Engineer: The target is a bacterial protein of the glyoxalase/bleomycin resistance/dioxygenase family.

Target sequence: MTKMHLSLRVADLERSVEFYRAFFGVEPHKTRPGYVNFLLSQPPLKFAITQHPNPVEAGAGSLDHLGFQVDGTEELEATKRRLKAAGLATFDETNTTCCYAKQDKVWAHDPDGNEWEIYVLTDDLEDDFEHDHAGNELKEGAELIPIQAAHRCCG

Starting 68-residue minibinder: SEFERDQARQVREARRLVENPSPANLDRAAAILRDVIRKTVQVTQLTETSFRNFREAKDLLRKARALQ

What does the site look like?

Analyst: It combines a strand surface bearing F91, W107, H109 and E115 with loops around E57, T90 and P111. The binder meets it with helices 2 and 3 and their connecting loop. All structures and binding effects here are computed, not measured.

Engineer: What does E48K do in the binder's helix 3?

Analyst: It is predicted to be harmful. E48 rests against target F91, and with lysine the binder has no reliable placement. That contact alone does not explain why reversing the charge matters.

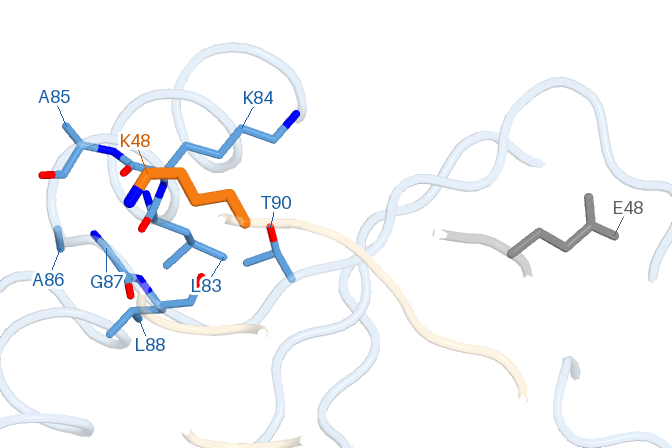
E48K overlaid on the earlier pose near target G87, L88 and T90, with the old side chain gray, the new one orange and target residues blue. Each close-up shows one of several predicted models, with close polar atoms joined by dashes; the discussion ignores those that don't recur across predictions.

Engineer: And L46I, in the connecting loop?

Analyst: This substitution is predicted to be helpful and is kept. L46 makes a backbone hydrogen bond with target T90, whereas isoleucine nestles against A89, T90, F91 and H109. Its branching near the backbone may fit this patch better, although binder T44 loses target G87 and binder F51 loses H109.

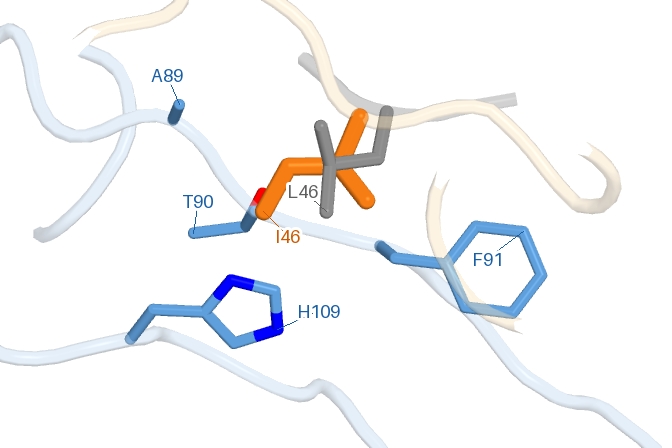
L46I beside target A89, T90, F91 and H109.

Engineer: What about Q42Y in helix 2?

Analyst: It is predicted to be very harmful. Glutamine only grazes target R15, and the mutant's pose is too uncertain to reveal a cause.

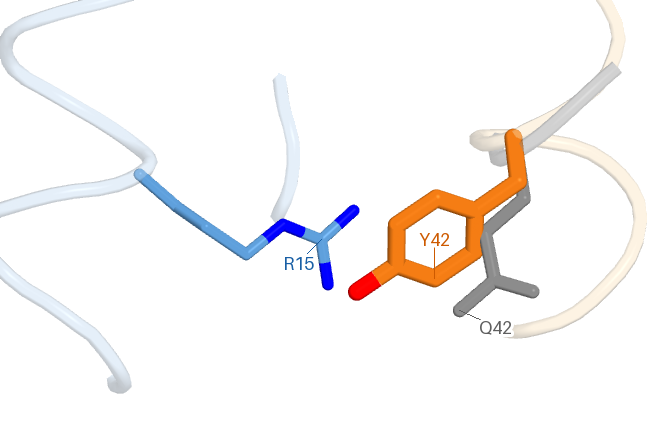
Q42Y superimposed on the earlier pose near target R15.

Engineer: Suppose I37L in helix 2 comes with E48Q and R62S in helix 3?

Analyst: Together they are predicted to be strongly harmful, leaving no dependable pose. Beforehand, I37 skims target A58 and G113, E48 meets F91, and R62 touches G59 and hydrogen-bonds to the G61 backbone. Serine may lack that reach, but its effect is not isolated.

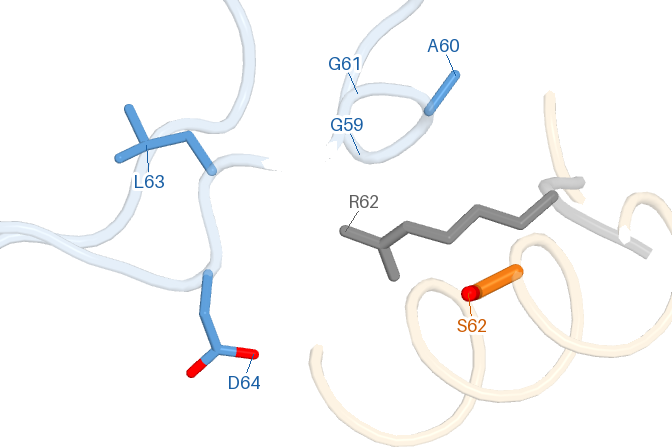
R62S near target G59, G61 and D64.

Engineer: How does Q42G fare?

Analyst: Glycine is predicted to be harmful. The glancing contact with target R15 gives way to no stable contact. Glycine's flexibility might also destabilize helix 2.

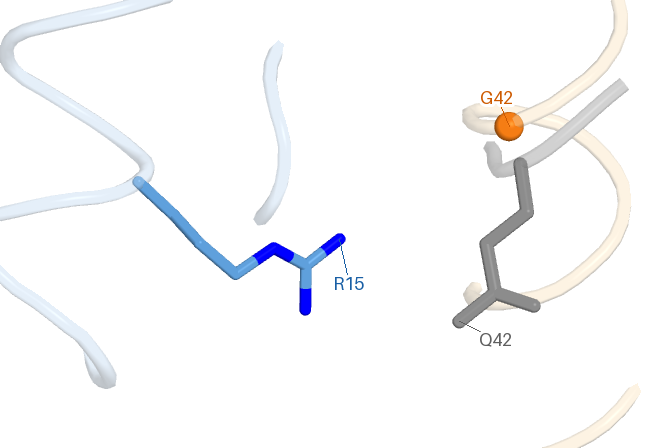
Q42G beside target R15.

Engineer: What happens with I46V, F54Y and R62I?

Analyst: The combination is predicted to be very harmful. It alters the loop's packing around target F91, binder F54's fit against H109, G113 and E115, and binder R62's bond to G61. No convincing pose emerges, and the blame cannot be divided.

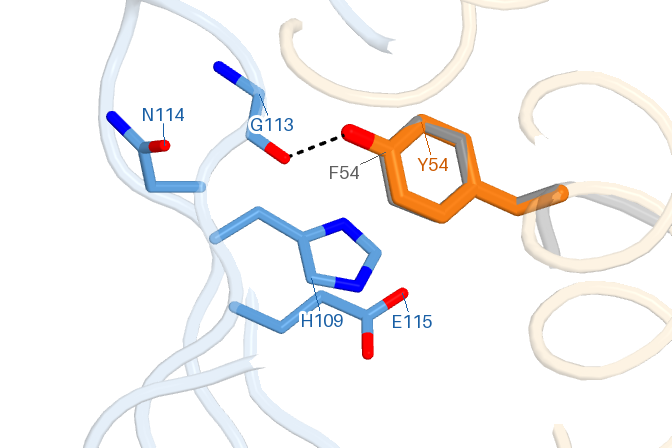
F54Y near target H109, G113 and E115.

Engineer: And R34Q in helix 2, with F54L and R55E in helix 3?

Analyst: These are predicted to be severely harmful, with the binder's position unresolved. Besides replacing the F54 ring, they remove salt bridges from binder R34 to target E57 and from binder R55 to target E115. The new glutamate could repel E115, though any of the three may contribute.

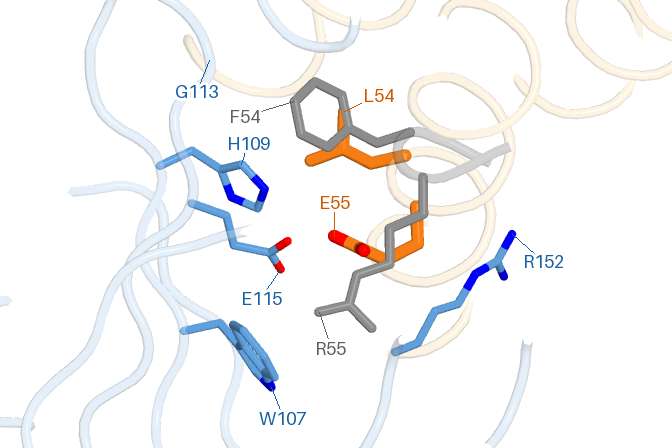
R55E and F54L near target W107, H109 and E115.

Engineer: What does T40S do in helix 2?

Analyst: It is predicted to be helpful, joining L46I in the best design so far. Threonine just brushes target H109 and serine has no lasting contact, so the contacts leave the gain unexplained.

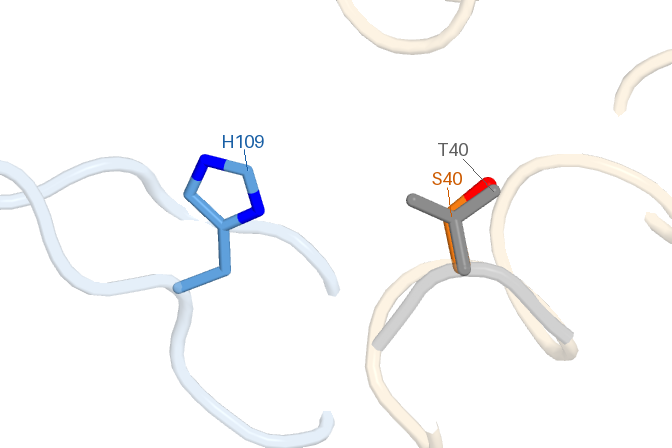
T40S near target H109.

Engineer: How about K58R in helix 3?

Analyst: Arginine is predicted to be helpful and carries forward. It keeps lysine's salt bridge with target E115 and hydrogen bond to the G113 backbone, shifts its packing from G59 to E115, and adds a bond to the D64 backbone. Its broad guanidinium group probably serves more acceptors at once. Binder V41 also picks up target D110.

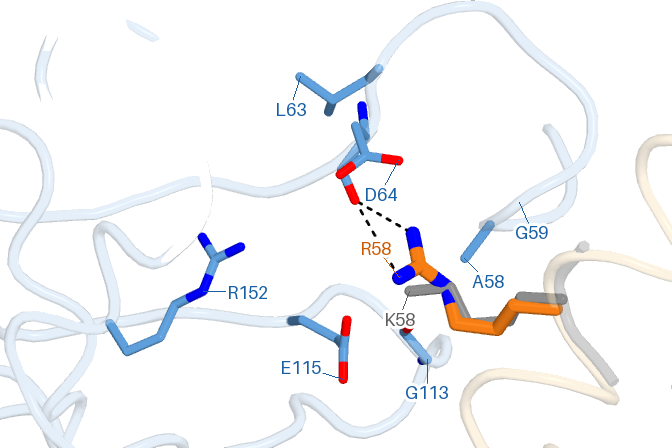
K58R among target G59, D64, G113 and E115.

Engineer: What comes of F54H?

Analyst: The substitution is predicted to be harmful. Histidine still lies against target H109, G113 and E115, but binder F51 loses H109 and binder R55 stops packing against E115. The smaller, more polar ring may change how helix 3 sits.

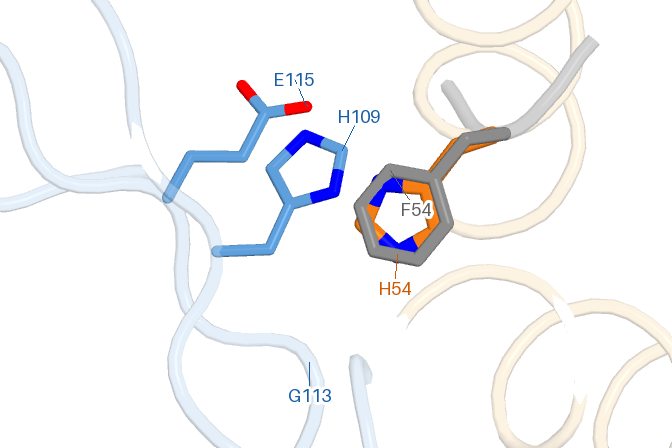
F54H beside target H109, G113 and E115.

Engineer: And I46R in the loop?

Analyst: That is predicted to be very harmful. Arginine retains target A89 and hydrogen-bonds to H109, but gives up T90 and F91. Binder V41, F51 and R58 lose packing too, while target R152 pairs with binder D59 and approaches the like-charged R55. A long, charged chain seems a poor replacement for compact hydrophobic packing.

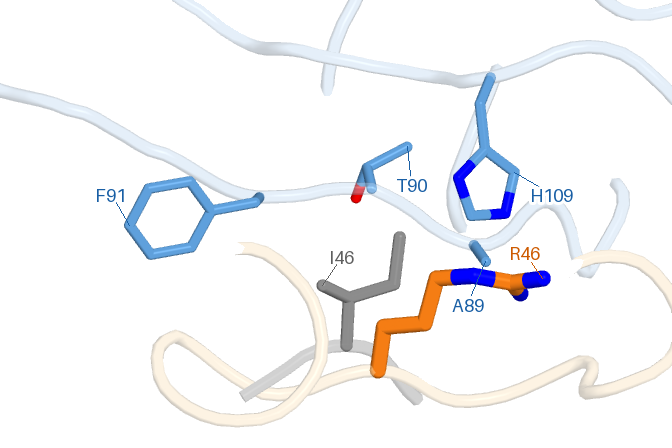
I46R near target A89, T90, F91 and H109.

Engineer: What does V41I change in helix 2?

Analyst: The extra carbon is predicted to be highly harmful. Packing moves from target D110 and P111 to P111 and D112. Binder F51 loses H109, and binder R58 loses its bond to G113, suggesting that added bulk displaces the binder.

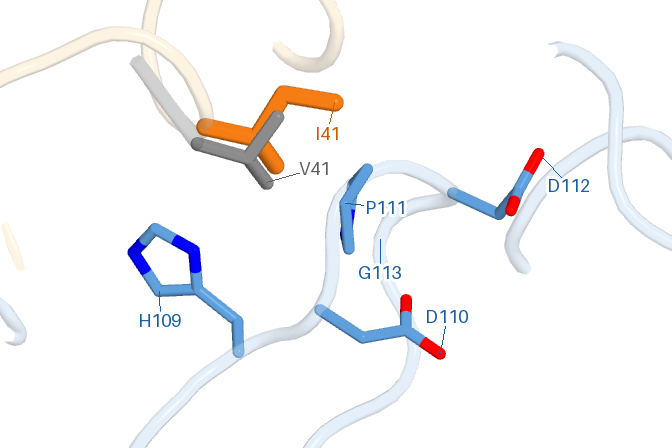
V41I beside target D110, P111 and D112.

Engineer: What if V41T, Q42Y and F54H come together?

Analyst: The trio is predicted to be helpful, and this mutant becomes the best design so far. T41 keeps target P111, releases D110, and hydrogen-bonds to R15 through both backbone and side chain. Y42 leans on R15, which glutamine hardly reached. H54 keeps the old ring's neighbours and adds a hydrogen bond to the G113 backbone. Binder R58 loses its own bond there, while F51 loses packing with H109 and R55 with E115.

Q42Y and F54H are each predicted to be harmful alone in earlier designs, so context matters. Threonine, valine-sized but polar, might position R15 for the tyrosine, but no mutant isolates it.

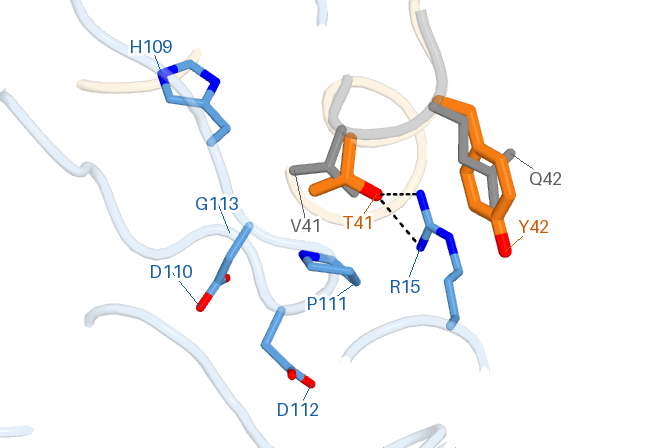
V41T and Q42Y near target R15, D110 and P111.

Engineer: From there, what does H54Y do?

Analyst: Tyrosine is predicted to be very harmful. It has the same contacts as histidine, including the bond to target G113, and binder R55 even regains packing with E115. The contacts do not account for this result.

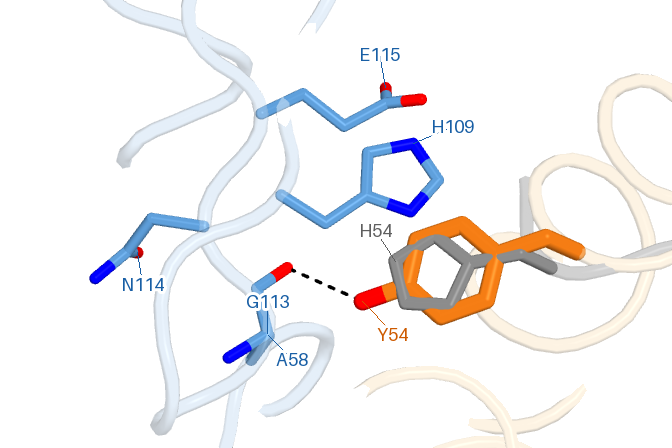
H54Y beside target H109, G113 and E115.

Engineer: And R55V?

Analyst: It is predicted to be strongly harmful, and no trustworthy pose remains. Arginine lies against target W107 and forms a salt bridge with E115. Valine lacks the charge and probably the reach for those roles.

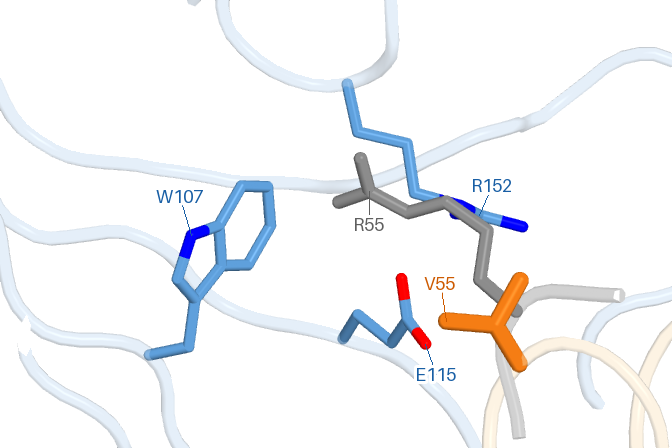
R55V near target W107, E115 and R152.

Engineer: How do I37T, I46F and R55V fare as a set?

Analyst: The set is predicted to be very harmful, with no settled placement. It changes I37's light touch on target A58, D112 and G113, enlarges the side chain facing A89 through F91, and removes the R55 salt bridge. R55V might suffice for the loss, so the others cannot be judged.

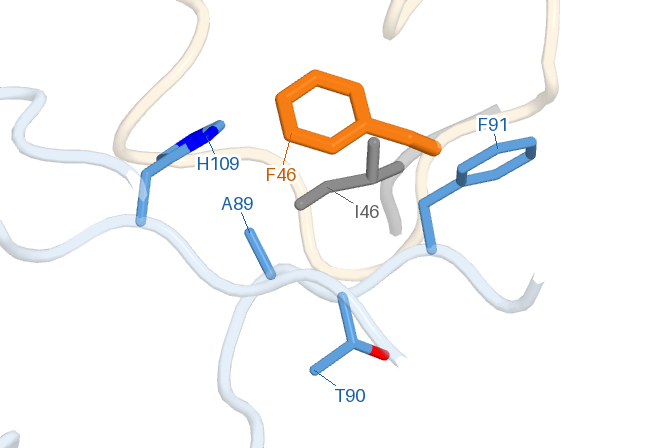
I46F beside target A89, T90, F91 and H109.

Engineer: What about F51Y, H54L and R58Y along helix 3?

Analyst: They are predicted to be severely harmful, leaving the pose uncertain. F51Y adds a hydroxyl to the ring facing target F91 and W107, leucine cannot supply a side-chain hydrogen bond to G113, and R58Y removes a charge paired with E115. Each is a plausible cause.

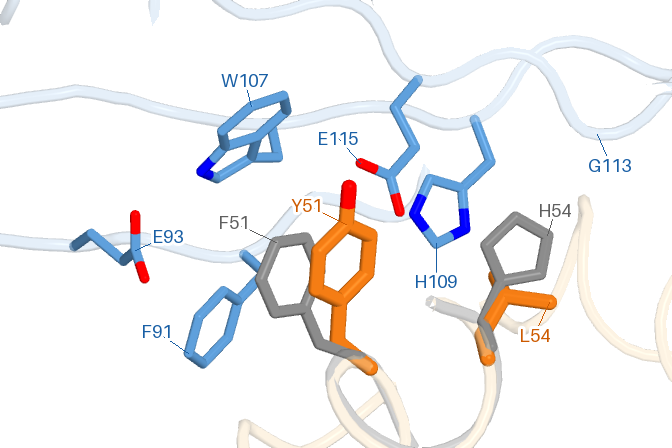
F51Y and H54L overlaid on the earlier pose near target F91, W107, H109 and G113.

Engineer: Which design is best overall?

Analyst: The one carrying T40S, V41T, Q42Y, L46I, F54H and K58R, which is predicted to be far better than the start: SEFERDQARQVREARRLVENPSPANLDRAAAILRDVIRKSTYVTQITETSFRNHREARDLLRKARALQ

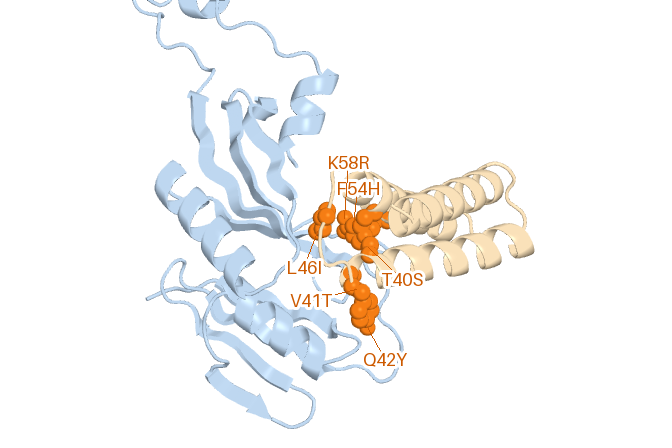
The whole final complex, with the target pale blue, the binder pale orange and side chains that differ from the start as orange spheres.

Engineer: So what does this target want from a binder?

Analyst: The predictions favor hydrophobic packing from binder I46 and F51 across target F91, W107 and H109. Around that, they favor long, positive side chains: binder R55 and R58 toward target E115, with R34 and R65 pairing with target E57 in the final model. They also favor binder T41, Y42 and H54 as a group, with a small polar residue and an aromatic ring at target R15, and a compact hydrogen-bonding ring at G113. Serine is preferred at binder position 40, for unclear reasons.

In the backgrounds tried, they disfavor lysine at 48, isoleucine at 41, glycine at 42, arginine at 46, tyrosine at 54 and valine at 55. They also suggest checking combinations, since a substitution that is disfavored alone can belong to a favored set.